Mutating a minibinder against a bacterial SET domain-containing protein

Target, a SET domain-containing protein from bacteria (possibly just one domain of it): MIDIASMVNTQHKFKIRRSAPGMGLGLFAVAPIRKGEFVIEYTGELISNEEADKRRHTKYLFEVDDHTTIDGAARSNAARYMNHFCKPNVEAEIEAGQINFYALRNIEAGEELGYDYGKEYIDEFIKPHGCKCPKHARKQA

Starting minibinder, 63 residues: QDRRPLEAYEFNLPDGARVDLYAFPEDVFQLIYEKGDEVIVYVFDSEADFKRLKEIFSELAAQ

Co-folded model of the target and the binder:
Amino acid sequence: MIDIASMVNTQHKFKIRRSAPGMGLGLFAVAPIRKGEFVIEYTGELISNEEADKRRHTKYLFEVDDHTTIDGAARSNAARYMNHFCKPNVEAEIEAGQINFYALRNIEAGEELGYDYGKEYIDEFIKPHGCKCPKHARKQA
Amino acid sequence: QDRRPLEAYEFNLPDGARVDLYAFPEDVFQLIYEKGDEVIVYVFDSEADFKRLKEIFSELAAQ
Repeated sequence: MIDIASMVNTQHKFKIRRSAPGMGLGLFAVAPIRKGEFVIEYTGELISNEEADKRRHTKYLFEVDDHTTIDGAARSNAARYMNHFCKPNVEAEIEAGQINFYALRNIEAGEELGYDYGKEYIDEFIKPHGCKCPKHARKQA
Repeated sequence: QDRRPLEAYEFNLPDGARVDLYAFPEDVFQLIYEKGDEVIVYVFDSEADFKRLKEIFSELAAQ
């Protein structure tokens, strides 16, 4: 196996693996991340909000401002694997047209990363089936 | 201000691993390693590291 870590000064390293039941794949921290630290960018095609409306059945649209949206459906957008958490540990900040995630608290190695997807997405895609995030999954047990 | 990769490379290695290597605008770089069920994402900010990784994986994939 090639030792990639010895070849690059990595800002962060993540694993994509199966999350909790009902949540599919997730994005997991390999090493600790400090509160306030940059985590990962949500990347993709910049499109108008008019074009985004034509794509509204897709799950990877992230609004940047009143006029533009990032379509993060491409394989190159590893941030798309982050699941919704009602008590998130990362938060998106819009910086010069970039969607950058930052840690809301200290994150331990092995923790799954999750952010609050927002009310519109939650009402449409999550609430009809019950929220499976760490907070609400314990209430169902 | 489009945030698609400026450069994207896919390398299929002799051992069955796949490496996707990406350069995004503003010195954002990413490598995704896949082998079997293992998927690892590396995020880094060095153009020199990006160029070195591209050269290494191009040579490995050519074997």

In the starting model, the binder's fourth strand paired with the target strand running from Gln11 to Ile16, and its helix lay against target Ile2, Ile4, Met7 and Val8. The binder's N-terminal loop ran past target Glu41, Thr43 and Gly44, while its second and third strands faced target Arg75 and Ser76.

All structures and outcomes here were predicted by computation, not measured. Each step was made on the current lead, meaning the best design so far, and its mutations were kept only where stated.

1. The predicted affinity of the D2F, E38V and F57M variant came out far behind the starting design. In the binder's N-terminal loop, Phe2 lost the contact Asp2 had made with target Leu46, and nearby Arg4 lost its backbone hydrogen bond to target Gly44. In the helix, Met57 only grazed target Ile2 and Ile4, where Phe57 had rested. Binder position 38 had no lasting contact either way. Loop or helix could have been responsible.

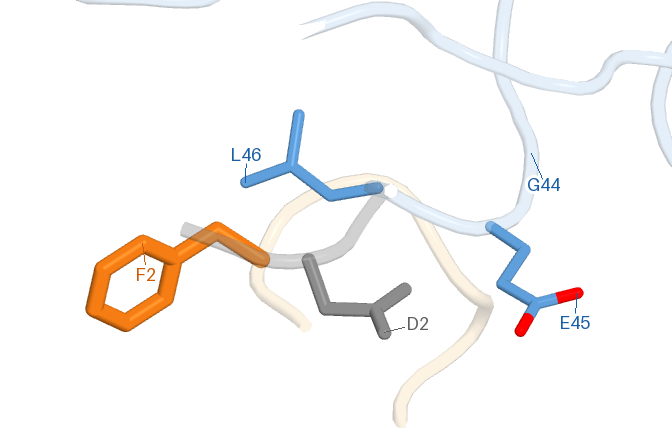
D2F near target Gly44, Glu45 and Leu46, with the old side chain gray, the new one orange and target residues blue. The close-ups each come from a single predicted structure, whose polar contacts are dashed; the text counts only contacts that most of the models share.

2. Introduced into the current lead, R3P, D20V and E26R produced a predicted loss in binding. Binder Pro3 still touched target Thr43 and Ile70 but gave up arginine's salt bridge to Glu41 and backbone hydrogen bond to Gly44. On the second strand, Val20 could not replace aspartate's bridge to target Arg75. Binder Arg26 formed its own bridge to target Glu41, apparently without making up the difference.

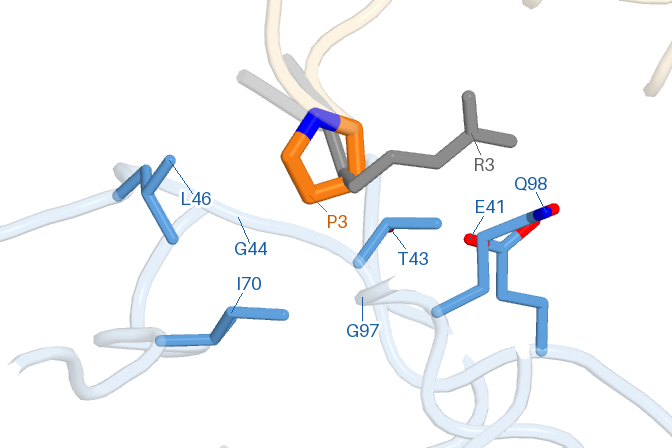
R3P beside target Glu41, Thr43, Gly44 and Ile70.

3. Once Q1H, R3V and Y42Q were introduced, the design became a much weaker binder in the prediction. Binder Val3 lacked arginine's links to target Glu41 and Gln98 and its backbone bond to Gly44, and His1 only brushed target Leu46. On the fourth strand, Gln42 kept tyrosine's neighbours and added a hydrogen bond to target Thr10. The loop looked the likelier cause, though losing the aromatic ring may also have mattered.

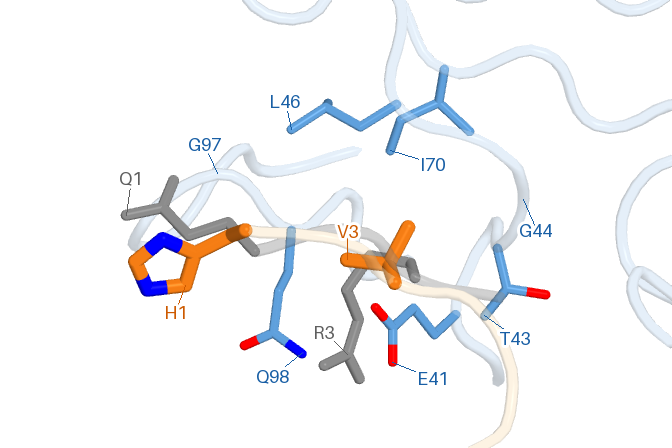
R3V and Q1H with target Glu41, Gly44, Leu46 and Gln98.

4. Set against the current lead, the R3L, Y33R and E34H variant came out about even in computed affinity. Binder Leu3 lost the bridge to target Glu41 but preserved the packing against Thr43, Ile70 and Gln98 and the backbone bond to Gly44, which suggests that fit mattered more than charge here. On the third strand, Arg33 still met target Ile4. Binder His34 let go of target Arg75, while binder Glu10 picked it up.

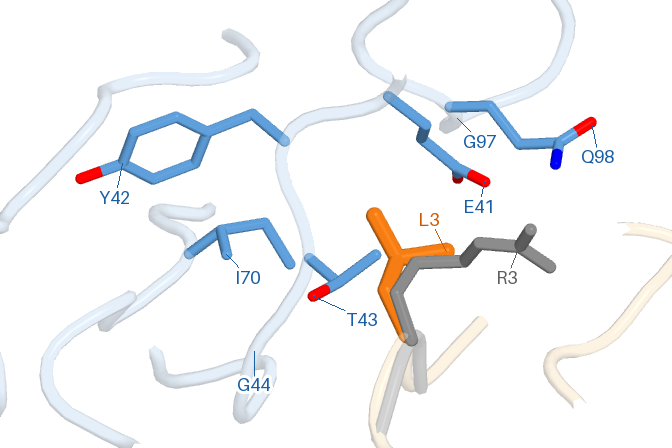
R3L among target Glu41, Thr43, Ile70 and Gln98.

5. V28R alone produced a gain in predicted binding, and this design became the current lead. On the binder's third strand, Val28 had scarcely reached target Glu41. The longer arginine formed a salt bridge with it, hydrogen-bonded to target Gln98 and Asn100, and lay against Phe38. Its reach and charged tip probably suited this largely polar patch.

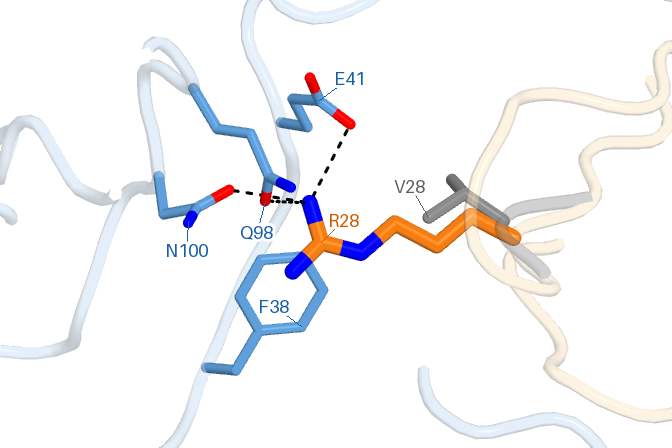
V28R with target Phe38, Glu41, Gln98 and Asn100.

6. With R3F, F24S and E34W, the modelled binding became far weaker. Binder Phe3 left arginine's site around target Glu41, Thr43 and Ile70 for Leu46 and Thr68, and the adjoining loop residues lost contacts too. On the second strand, the small Ser24 no longer covered target Thr43 and Ser76. Binder Trp34 traded a salt bridge for packing against target Arg75 and Tyr81. The displaced loop was a plausible cause, but no mutation was tested alone.

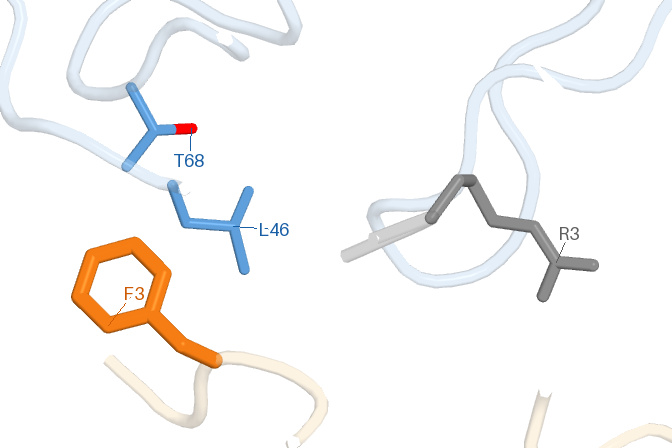
R3F near target Leu46 and Thr68, with the old binder laid onto the new pose.

7. The D49M variant came out level with the current lead in predicted affinity. In the binder's helix, Met49 kept contact with target Val8 and added Met7, but lost aspartate's hydrogen bond to the Asn9 backbone. Binder Arg52 also released target Met7, so gains and losses may have cancelled.

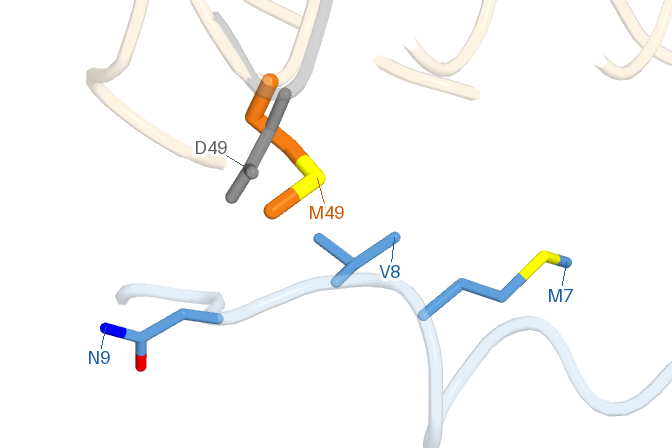
D49M beside target Met7, Val8 and Asn9.

8. Placed in the current lead, V39W produced no net change in computed binding. This fourth-strand position kept its backbone pairing with target Ile16, and the larger ring also reached target Leu25 and Tyr81. There seemed to be room for bulk, but the contacts did not explain why it earned nothing.

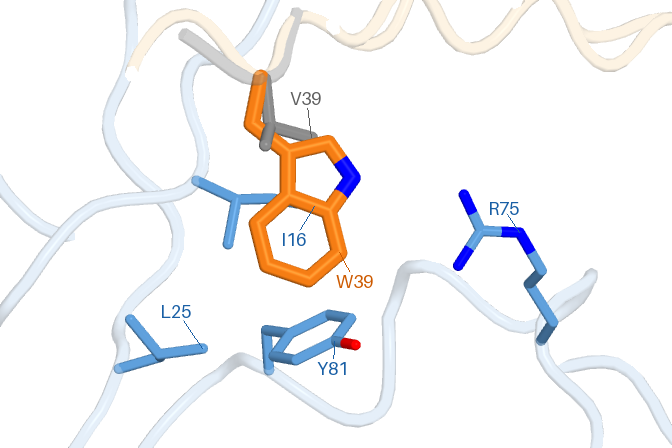
V39W with target Ile16, Leu25 and Tyr81.

9. Once Q30L, D45N and I56T were introduced, the design was predicted to bind more tightly, and it became the current lead with Arg28 retained. The contacts did not explain the gain. Like their predecessors, third-strand Leu30 skimmed target Ile40, Ser76 and Ala78, loop residue Asn45 met target Gln11, and helix residue Thr56 met target Met7. No single mutation could be credited.

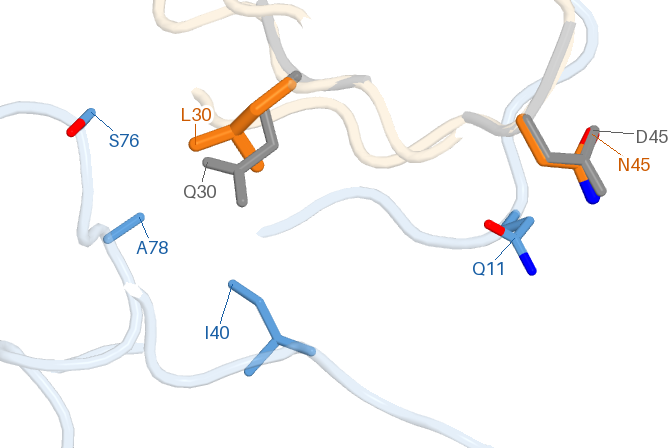
Q30L and D45N with target Gln11, Ile40, Ser76 and Ala78.

10. The expected affinity of the R18N variant came out even with the current lead. On the binder's second strand, Arg18 had leaned on target Arg75 despite their like charges. Asn18 removed that repulsion but hardly touched the target, and binder Glu34 lost its bridge to Arg75, possibly offsetting any relief.

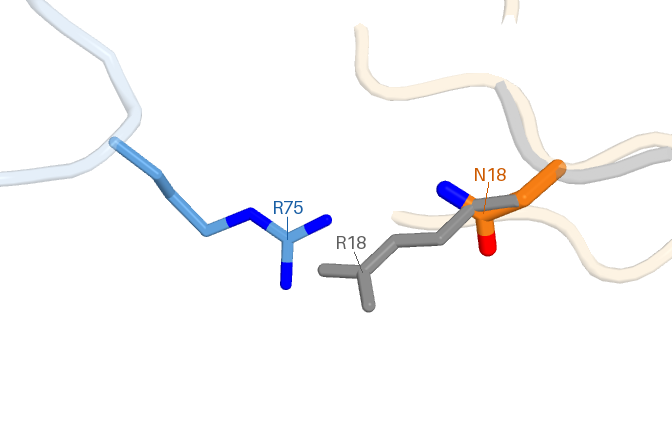
R18N next to target Arg75.

11. Together, Y22T, N45T and F57M produced a loss in modelled binding. Binder Thr22 still met target Ser76, but Thr45 had little hold on target Gln11. Met57 made only glancing contact with target Ile4, and the binder's N-terminal loop shed some packing. F57M had also featured in the loss at step 1, hinting that this hydrophobic patch preferred the aromatic ring, though neither step isolated it.

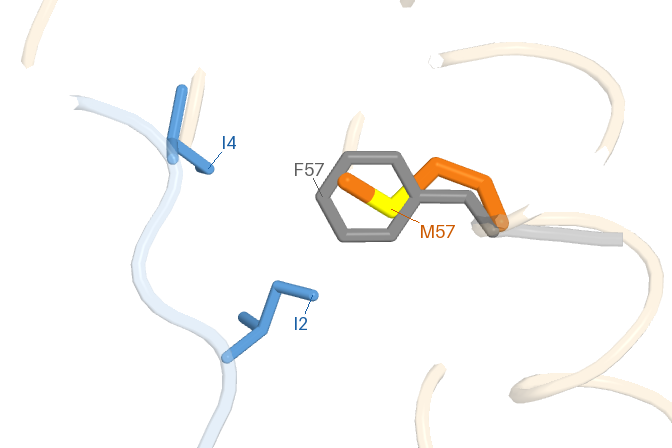
F57M beside target Ile2 and Ile4.

12. With R4G, R18E and S58R, the predicted binding became neither tighter nor weaker. Binder Gly4 lost arginine's packing against target Gly44 and Glu45 but kept the backbone bond to Gly44. Binder Glu18 turned the like-charge pairing with target Arg75 into a salt bridge, and helix position 58 stayed out of contact. Either the changes balanced or each mattered little.

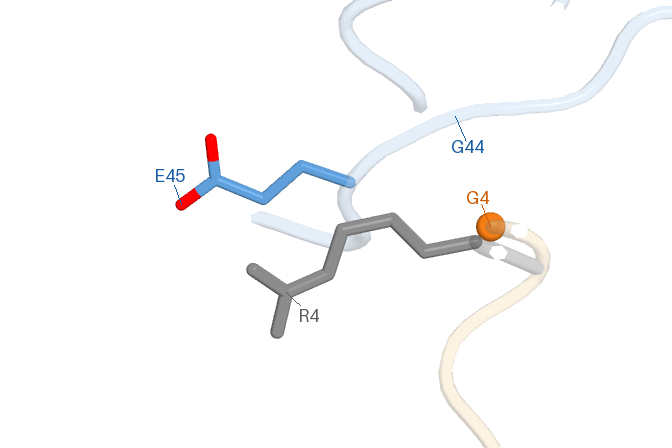
R4G with target Gly44 and Glu45.

13. The D20E variant roughly matched the current lead in computed affinity. The longer acid on the second strand kept the salt bridge to target Arg75, although it and binder Arg18 no longer lay against that residue. Keeping the charge may have been enough.

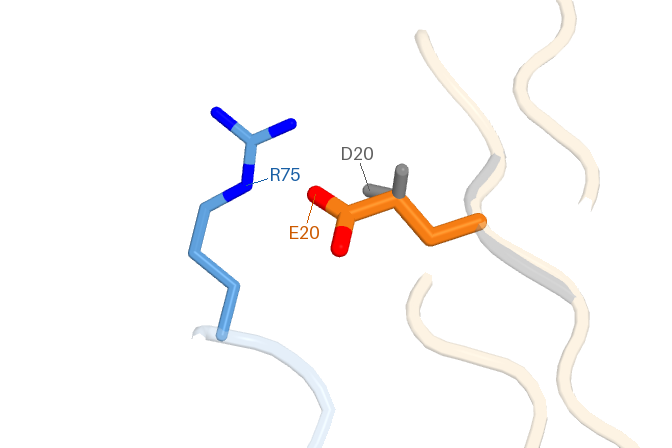
D20E next to target Arg75.

14. Introduced into the current lead, R18Y, V43K and R52H left predicted binding about the same. Binder Lys43 kept the backbone pairing with target Gln11 and His12, added a hydrogen bond to Gln11, and extended to target Phe38 and Val39. Binder Tyr18 rested on target Arg75, while His52 touched target Met7 without arginine's hydrogen bond. As in step 8, a larger fourth-strand side chain added contacts with no evident net benefit.

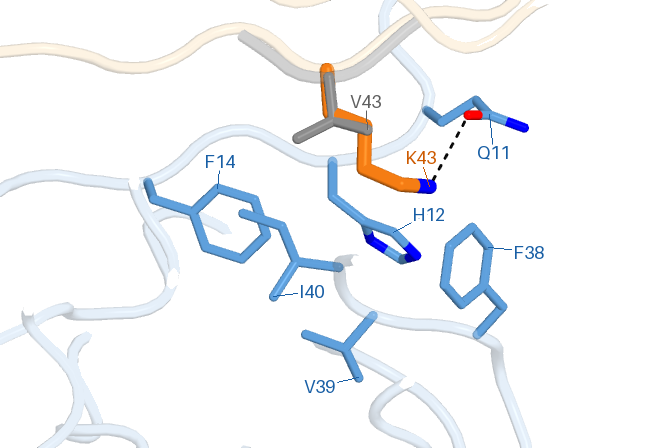
V43K among target Gln11, His12, Phe14, Phe38 and Val39.

15. Once R3N was introduced, the design became a weaker binder by prediction. Binder Asn3 kept the Gly44 backbone bond and Ile70 contact on the target and added a hydrogen bond to Gly97, but lost Glu41, Thr43 and Gln98. Binder Phe24, Glu26 and Arg28 also lost contacts. Since leucine had been tolerated in step 4 without a salt bridge, the likelier problem was that short, polar asparagine filled the site poorly.

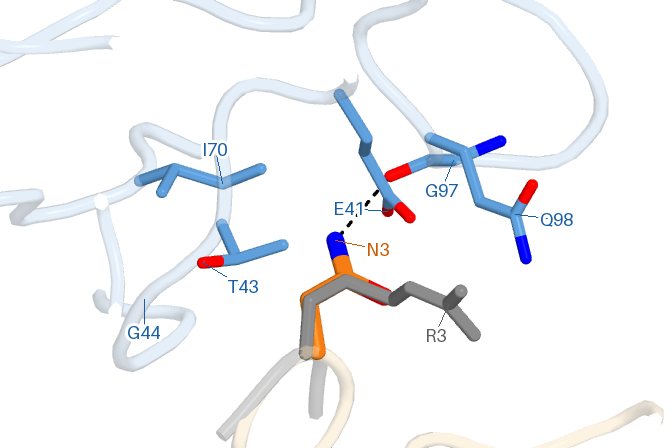
R3N with target Glu41, Thr43, Gly44, Ile70, Gly97 and Gln98.

16. The N45Q variant came out even with the current lead in modelled affinity. Either amide in this binder loop sat against target Gln11, so the extra methylene apparently changed little.

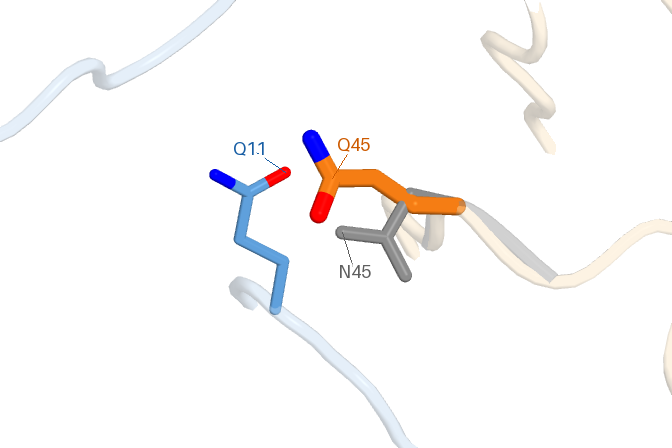
N45Q beside target Gln11.

17. E34P, I40M and N45D produced a predicted loss in binding. Binder Pro34 dropped the bridge to target Arg75, and Met40 shifted from target Lys13 to Lys15, which binder Glu38 now bridged. Binder Asp45 still met target Gln11. The Glu34 bridge had gone without net cost in steps 4 and 10, so strain from proline in the third strand was a better suspect, although I40M or the return to Asp45 could have contributed.

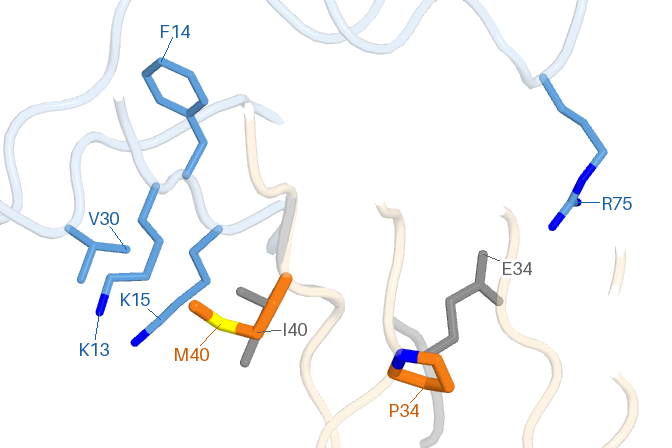
I40M and E34P with target Lys13, Lys15 and Arg75.

The best design overall came from step 9. It carried V28R, Q30L, D45N and I56T, and was predicted to bind far better than the start, with a confidently modelled interface.

Final sequence: QDRRPLEAYEFNLPDGARVDLYAFPEDRFLLIYEKGDEVIVYVFNSEADFKRLKETFSELAAQ

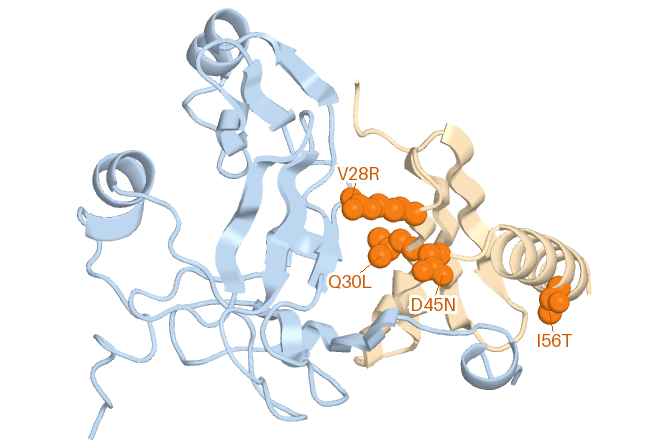
The final complex, with the target pale blue, the binder pale orange and side chains that differ from the start as orange spheres.

For this target, the predictions favored a binder whose Val39, Val41 and Val43 paired through their backbones with the target's Gln11 to Ile16 strand, while nonpolar Leu53, Phe57 and Leu60 covered the target's N-terminal residues. The clearest side-chain preference was arginine at binder position 28, reaching target Glu41, Gln98 and Asn100. Binder Leu30, Asn45 and Thr56 were favored as a set.

Binder position 3 appeared to need a side chain that fitted against target Thr43, Ile70 and Gln98 while its backbone held Gly44, as arginine and leucine did. Around target Arg75 the predictions were more forgiving, accepting either acid at binder position 20 and varied residues at 18. Extra bulk at binder positions 39 and 43 brought no net gain. They argued against asparagine at position 3 and, less certainly because other mutations came along, against proline, valine or phenylalanine there, methionine at 57 and proline at 34.